# Mutating a nanobody against a cytochrome c domain

The binder, a nanobody, covered a surface of helical and loop residues on a cytochrome c domain-containing protein from Pseudomonadota. All structures and binding outcomes here were predicted, and no affinity was measured.

Target sequence: MIQLTPVSAALDTARQAELLYLLKHDCGSCHGMTRKGGLGPPLLPENLRDRPPMFMENTVLDGRPGTPMPPWRGLLTEQEVRWLVEAIRRGEGL

Starting nanobody: EVQLVESGGGLVQAGGSLRLSCVASGITFNSFLLAWYRQPPGNERDWVATIYRDRTNYADSVKGRFTVSRDNAKNTLYLQMNSLEPEDTATYYCWDLRNQIWGQGTLVTVSS

Predicted starting complex, target first:
Amino acid sequence: MIQLTPVSAALDTARQAELLYLLKHDCGSCHGMTRKGGLGPPLLPENLRDRPPMFMENTVLDGRPGTPMPPWRGLLTEQEVRWLVEAIRRGEGL
Amino acid sequence: EVQLVESGGGLVQAGGSLRLSCVASGITFNSFLLAWYRQPPGNERDWVATIYRDRTNYADSVKGRFTVSRDNAKNTLYLQMNSLEPEDTATYYCWDLRNQIWGQGTLVTVSS
Repeated sequence: MIQLTPVSAALDTARQAELLYLLKHDCGSCHGMTRKGGLGPPLLPENLRDRPPMFMENTVLDGRPGTPMPPWRGLLTEQEVRWLVEAIRRGEGL
Repeated sequence: EVQLVESGGGLVQAGGSLRLSCVASGITFNSFLLAWYRQPPGNERDWVATIYRDRTNYADSVKGRFTVSRDNAKNTLYLQMNSLEPEDTATYYCWDLRNQIWGQGTLVTVSS
């Protein structure tokens, strides 16, 4: 018997747009609206070239203790964070 | 300019409850992300809880005991703290992500 509930594999276009809005306005408030830095470090592709994507994902999910970078785990799903990190690394929305 | 003012701190015995408030003044409290942090005596400021739009998350040490909420009509962020333990003793600060501002803090002391 085939399961009638499909496995979700990707974020839909509307959710991607919401995540790009979050990136610009919520991440950008500390990292810069053009990701050139501010209270938080720059997030341009050249700044992130040598950082593993998994390290970036864990930083977003679990935050940076002792800093204002809060954990996003439970506010965003792991799939959403993975998508967001890849968008940041490719310079999406710049 | 936006200023954040925490209140509701005080001395309470272990097992007790307190409700903290953080009121924004000068501007409508508009940030999607609002958070509570706390600084125990002699330690770094630690994250406690976040409210982001309609979602919340909590540090493991407070999950199930603390509840964060907001009332946008009153420009107020709340932290309901139940089943308090001595390790919850700290100055509690609210944080507004988009305005990048902290409150001045409110001291909570939990005695055994």

Numbering runs sequentially along each chain, without an antibody scheme. The target's helical side included L22, D26, S29 and C30, and its loops contributed L39 and the stretch from P68 to L75. Each step mutated the running best, initially the starting nanobody, and was compared with it.

## 1. L33S and Y52W

Binder L33 (CDR1) rested on target W72, while Y52 (CDR2) contacted target L22, W72 and L75 and hydrogen-bonded to D26. If tested, the variant was predicted to come out behind the running best. S33 took over the bond to D26, and W52 reached target E18 and L76. These gains perhaps failed to offset the loss of leucine against W72.

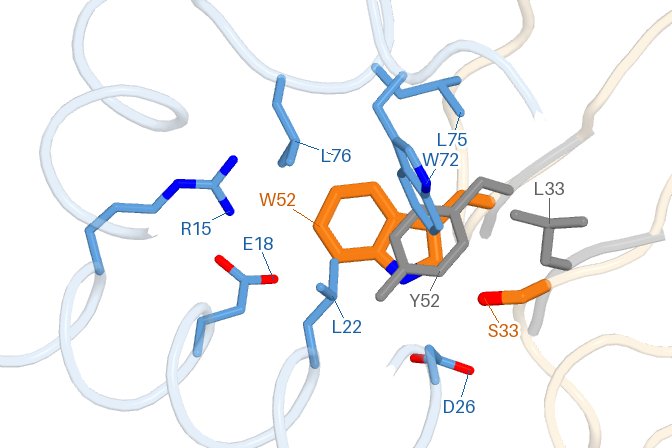
Y52W and L33S near target L22, D26, W72 and L75, with old side chains gray, new ones orange and target residues blue. In every panel, a dashed line is a polar contact in that particular model; some don't hold up in repeat predictions, and the text doesn't count them.

## 2. F32R, Y52L and R98I

Binder F32 (CDR1) grazed target Y21 and D26, Y52 hydrogen-bonded to D26, and R98 (CDR3) formed a salt bridge with it. The variant was expected to bind far more weakly than the running best. It could not be placed reliably, possibly because neither leucine nor isoleucine can pair with a carboxylate.

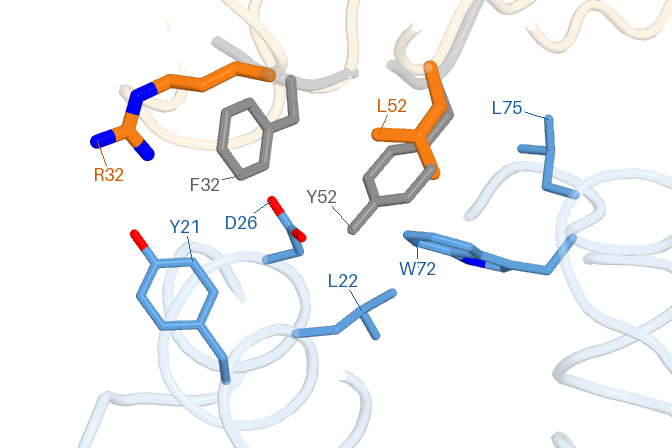
Y52L and F32R beside target Y21, L22, D26 and W72.

## 3. L97D and R98F

Binder L97 (CDR3) lay against target D26 and bonded to S29 through its backbone, next to the R98 salt bridge. Were these mutations adopted, the target was predicted to be held much more weakly. No dependable complex emerged. Removing a positive charge and adding a negative one beside D26 probably created repulsion.

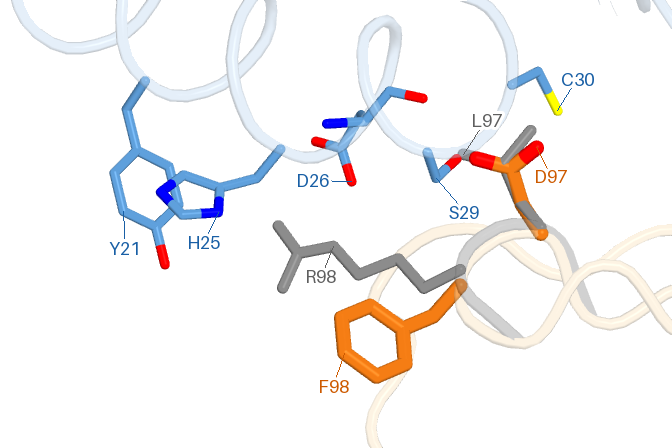
L97D and R98F, overlaid on the earlier pose, near target H25, D26 and S29.

## 4. F32S and T56I

Binder F32 only brushed target Y21 and D26, as T56 (CDR2) did G74 and L75. The mutations left the binder about as potent in prediction as the running best, and were not kept. S32 had no lasting contact and I56 merely skimmed L75, suggesting that both positions were peripheral.

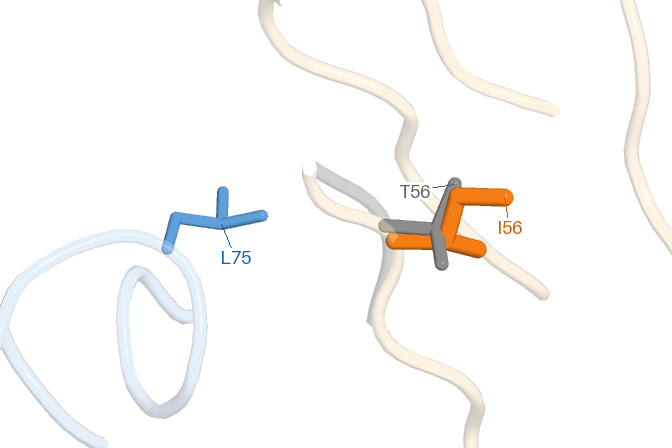
T56I beside target L75.

## 5. L97W and R98H

Binder L97 and R98 both met target D26, one by packing and the other by charge. Carrying this pair, the binder was severely impaired in predicted binding. Its placement was uncertain. Tryptophan may have crowded the site, and histidine, short and mostly neutral, was probably a poor substitute for arginine.

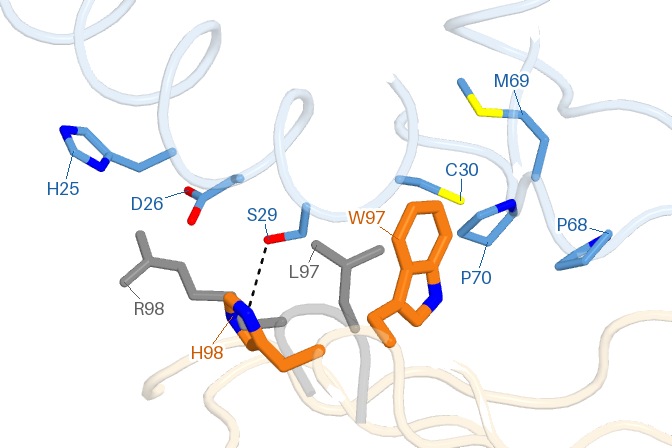
L97W and R98H near target D26, S29 and P70.

## 6. Y52D and R98N

Binder Y52 and R98 supplied the hydrogen bond and the salt bridge to target D26. With these mutations, modelled engagement of the target was greatly impaired. No clear binding arrangement was found. Aspartate would have faced another acid in largely hydrophobic surroundings, with no R98 to balance the charge.

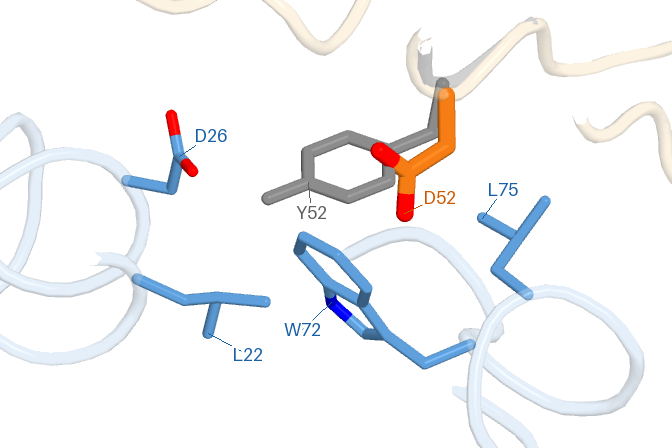
Y52D, overlaid on the earlier pose, near target L22, D26, W72 and L75.

## 7. T28N and L33P

In CDR1, binder T28 had no regular partner and L33 touched target W72. The variant was predicted to come out ahead and became the running best. N28 stayed unengaged, whereas P33 met both D26 and W72. Binder L97 shifted from D26 to target P70, and Y52 lost its hydrogen bond. Proline's compact, rigid ring may have improved the fit, although it was not tested alone.

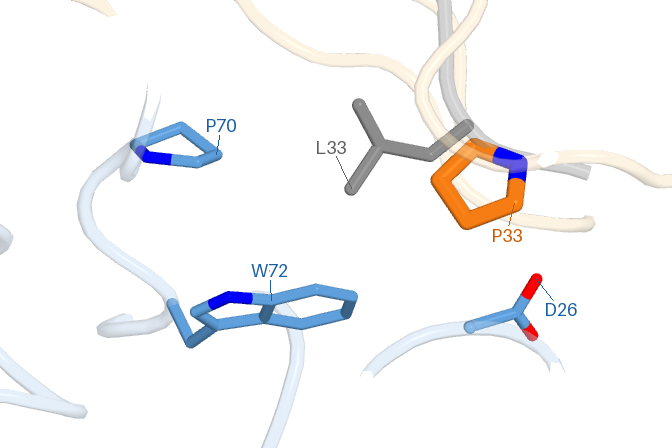
L33P beside target D26, P70 and W72.

## 8. R53N and R98P

Binder R53 (CDR2) sat near the like-charged target R15, while R98 touched H25 and paired with D26. Much weaker binding was expected of this variant than of the running best. Its position on the target was unresolved. Any relief of repulsion was probably outweighed by losing the salt bridge and constraining CDR3 with proline.

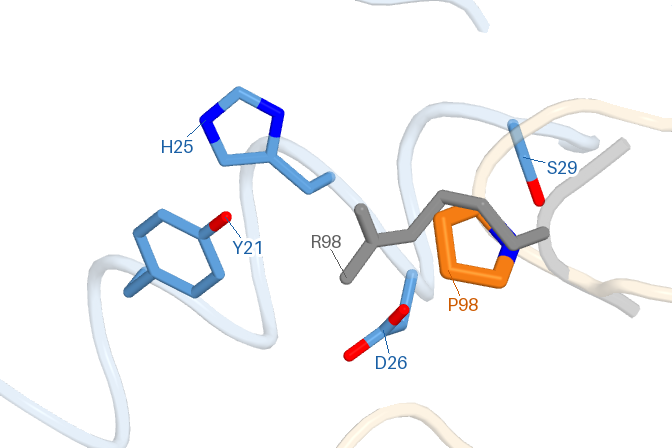
R98P near target Y21, H25, D26 and S29.

## 9. P33L and Q100K

Binder P33 contacted target D26 and W72. Q100 (CDR3) lay along S29, C30 and L39 and hydrogen-bonded to the S29 backbone. With these changes, the target was predicted to be held about equally tightly, and the running best stayed. K100 reproduced glutamine's contacts, while L33 kept W72 but lost D26. The mutations may have been individually neutral or have cancelled out.

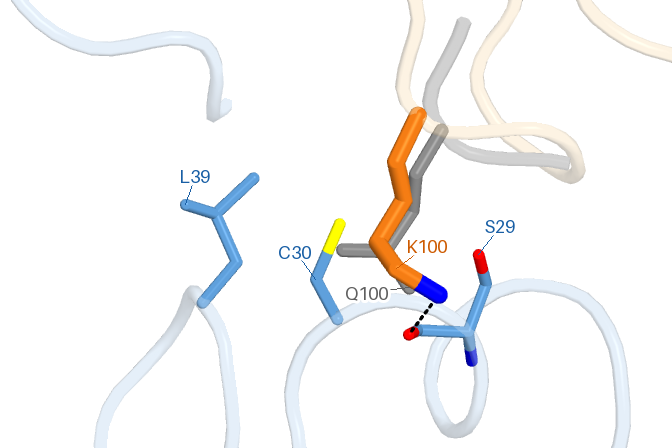
Q100K beside target S29, C30 and L39.

## 10. L97T and Q100N

Binder L97 now rested on target P70 and W72, and both it and Q100 hydrogen-bonded to S29. The mutations rendered the binder far less potent in prediction. No trustworthy complex resulted. Both replacements were shorter and may have failed to reach their partners.

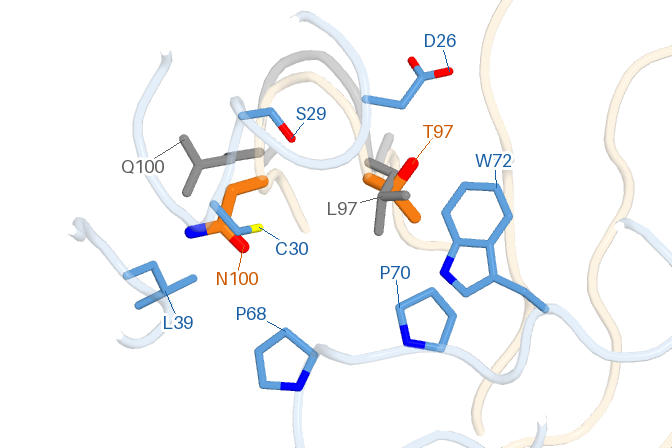
L97T and Q100N near target S29, L39, P70 and W72.

## 11. F32G, Y52R and R55K

Binder F32 had no consistent contact, and Y52 lay against target L22, W72 and L75. R55 (CDR2) touched L75 and bonded to its backbone, but sat near target R15. Carrying all three mutations, the binder was improved in predicted binding and became the running best.

R52 kept L22 and W72 and added a salt bridge to D26. K55 retained the L75 packing without the hydrogen bond or the nearby like charge, and G32 grazed D26. Arginine plausibly suited this site by pairing a greasy stem with a charged tip, though no mutation was isolated.

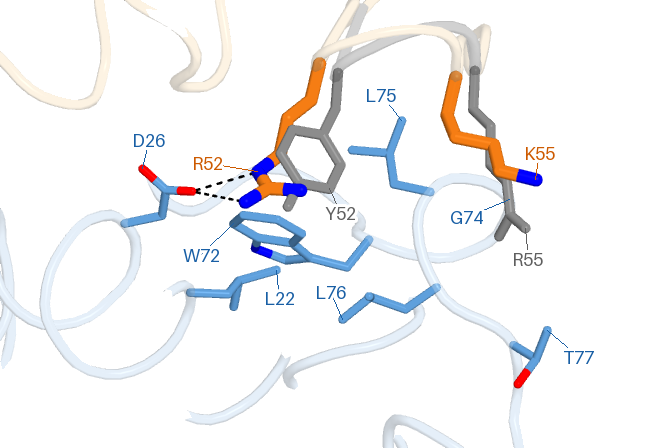
Y52R and R55K near target L22, D26, W72 and L75.

## 12. S31L and Q100K

Binder S31 (CDR1) brushed target Y21, while Q100 contacted C30 and L39 and bonded to the S29 backbone. Once the binder took on this pair, its modelled engagement was enhanced, and it became the running best. K100 kept those interactions and added packing against S29, whereas L31 found no stable partner. Since Q100K also featured in the level result of step 9, the contacts explained the gain only partly.

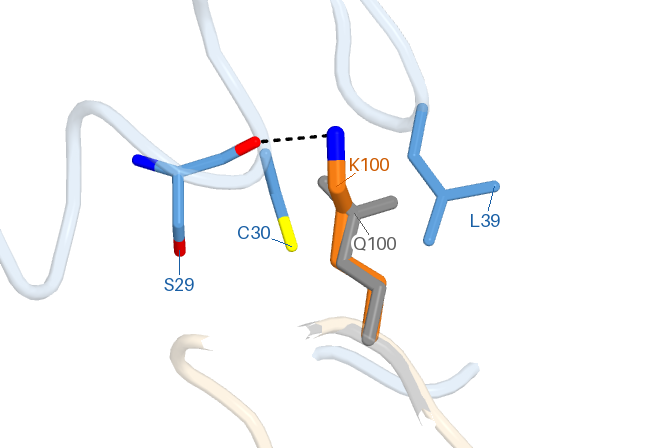
Q100K against target S29, C30 and L39.

## 13. K55Y and L97I

Binder K55 touched target L75, and L97 lay between D26 and P70 with its backbone bonded to S29. If tested, the variant was predicted to fall far behind the running best. Its docking was unreliable. Isoleucine branches closer to the backbone and may have fitted poorly, but the bulky Y55 could equally have been responsible.

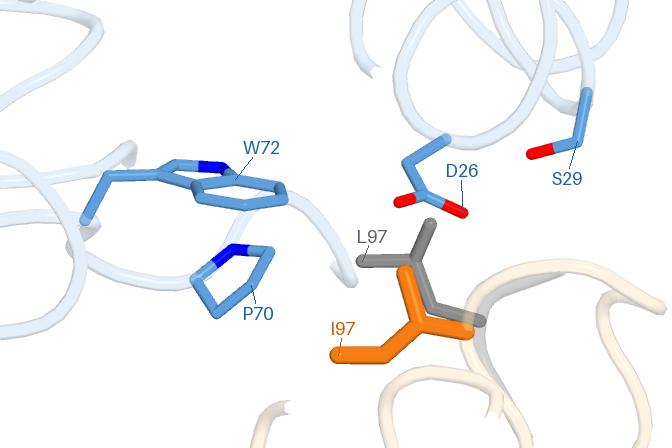
L97I, overlaid on the earlier pose, near target D26, S29, P70 and W72.

## 14. T50D, R52M and R98F

Binder T50 (CDR2) contacted target L75, while R52 and R98 each formed a salt bridge with D26. This variant was expected to bind much more weakly than the running best. It had no well-defined placement, plausibly because both cations were gone and an acid now faced hydrophobic L75.

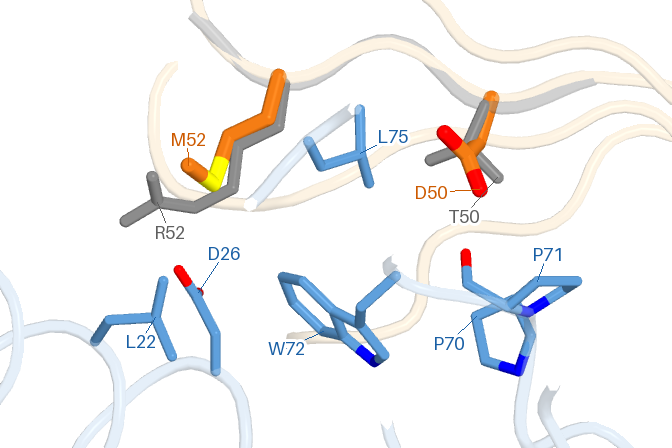
R52M and T50D, overlaid on the earlier pose, near target D26, W72 and L75.

## 15. R52H, R53V and K55N

Binder R52 engaged target L22, D26 and W72, R53 skimmed Y21, and K55 touched L75. Were these mutations adopted, the predicted hold on the target would be far weaker. H52 made only glancing contacts, V53 made no steady ones, and N55 kept L75. Binder N57 also lost its contacts with target P71 and L75, suggesting that CDR2 loosened along with the lost salt bridge.

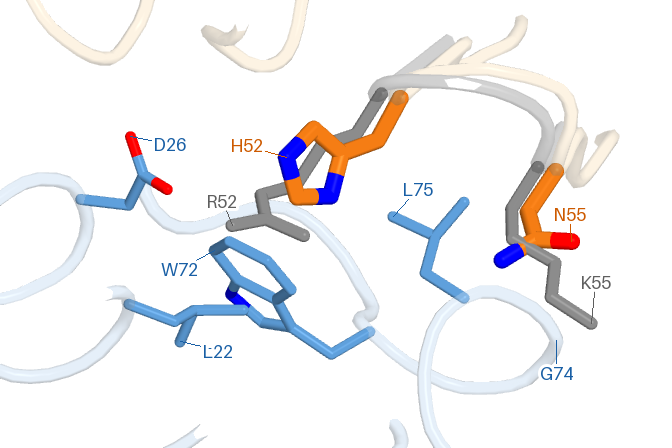
R52H and K55N near target L22, D26, W72 and L75.

## 16. T50K, L97G and R98G

Binder T50 met target L75, L97 met D26, S29 and P70, and R98 paired with D26. The mutations made the binder far less potent in prediction. No credible complex was obtained. Adjacent glycines removed packing and charge and probably made CDR3 floppier, while lysine may have been too long at position 50.

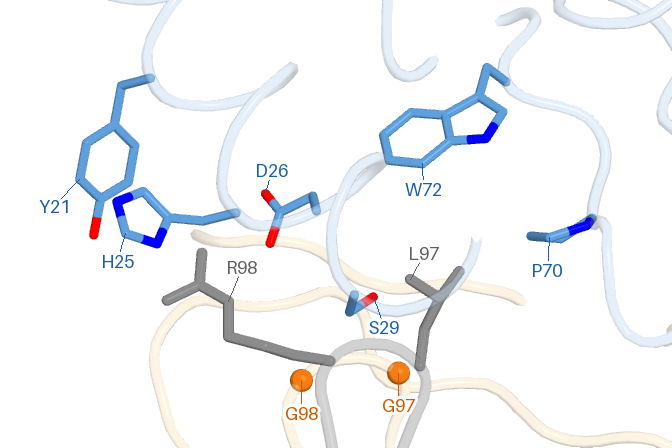
L97G and R98G, overlaid on the earlier pose, near target D26, S29 and P70.

## 17. N57T and R98Y

Binder N57 (CDR2) touched target L75 and hydrogen-bonded to the backbones of P71 and R73, while R98 paired with D26. Carrying this pair, the binder was impaired in predicted binding. T57 contacted G74 and L75 and kept only the R73 bond. Y98 lay against target H25 and S29 without a salt bridge. That packing, with R52 still available to D26, may have limited the loss.

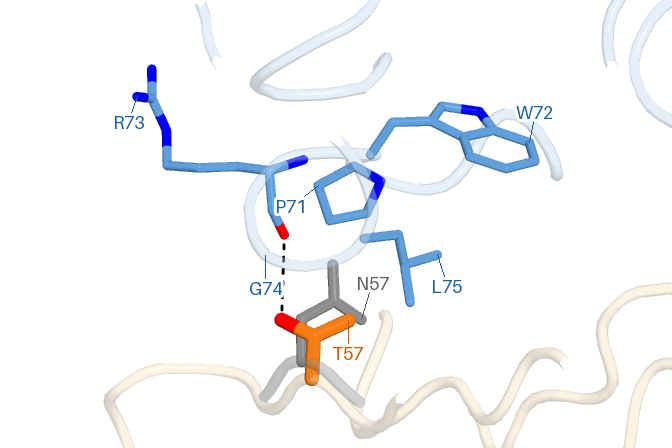
N57T beside target P71, R73, G74 and L75.

## 18. G32Y, T56H and K100F

Binder G32 grazed target D26, T56 grazed G74 and L75, and K100 bonded to the S29 backbone while touching C30 and L39. With these mutations, modelled engagement was sharply impaired. Y32 and H56 offered little contact, and F100 retained the packing but could not donate the hydrogen bond. Binder P33 also lost target W72, and W95 lost L39, so the added bulk may have disturbed neighbouring residues.

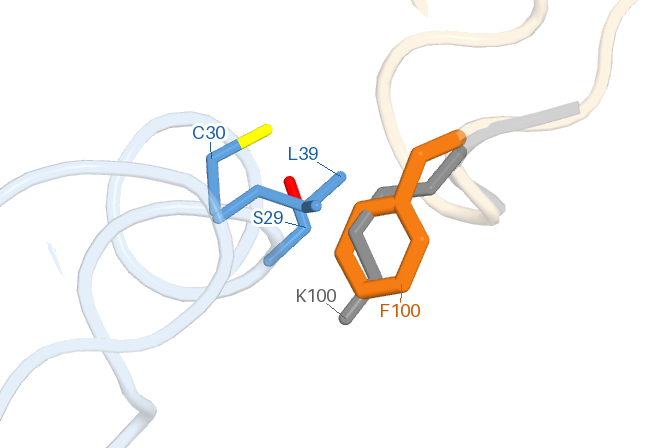
K100F beside target S29, C30 and L39.

## The final design and what the target favored

The best design came from step 12 and carried T28N, S31L, F32G, L33P, Y52R, R55K and Q100K. It was predicted to bind far better than the start, with a confidently modelled interface.

Final nanobody: EVQLVESGGGLVQAGGSLRLSCVASGINFNLGPLAWYRQPPGNERDWVATIRRDKTNYADSVKGRFTVSRDNAKNTLYLQMNSLEPEDTATYYCWDLRNKIWGQGTLVTVSS

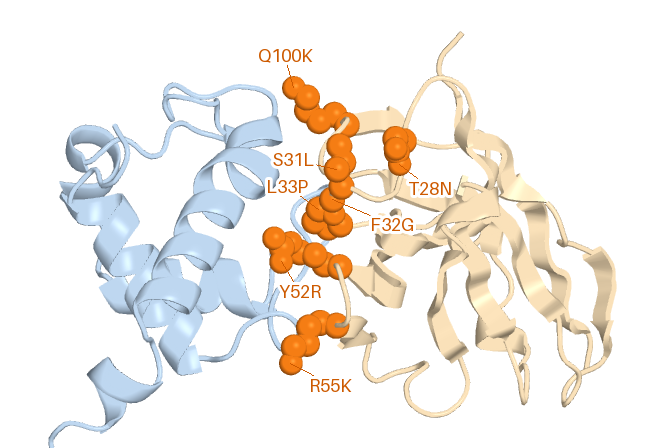
The final complex, with the target pale blue, the binder pale orange and side chains differing from the start as orange spheres.

The predictions favored surrounding target D26 with arginines at binder positions 52 and 98, with compact P33 against D26 and W72. They also favored leucine at 97, near target P70, and a long hydrogen-bond donor, lysine or glutamine, at 100 for the S29 backbone. Binder N57 bonded to the target's loop backbone, while T50 and K55 covered L75. Binder Y37, W47, W95 and W102 contacted target L39, P68 and P71, but were never varied.

The predictions disfavored acids near target D26, uncharged replacements for binder R98, shorter or aromatic residues at 100, and every substitute tried for L97, even isoleucine. Because mutations always came in groups, these single-position preferences remain inferences.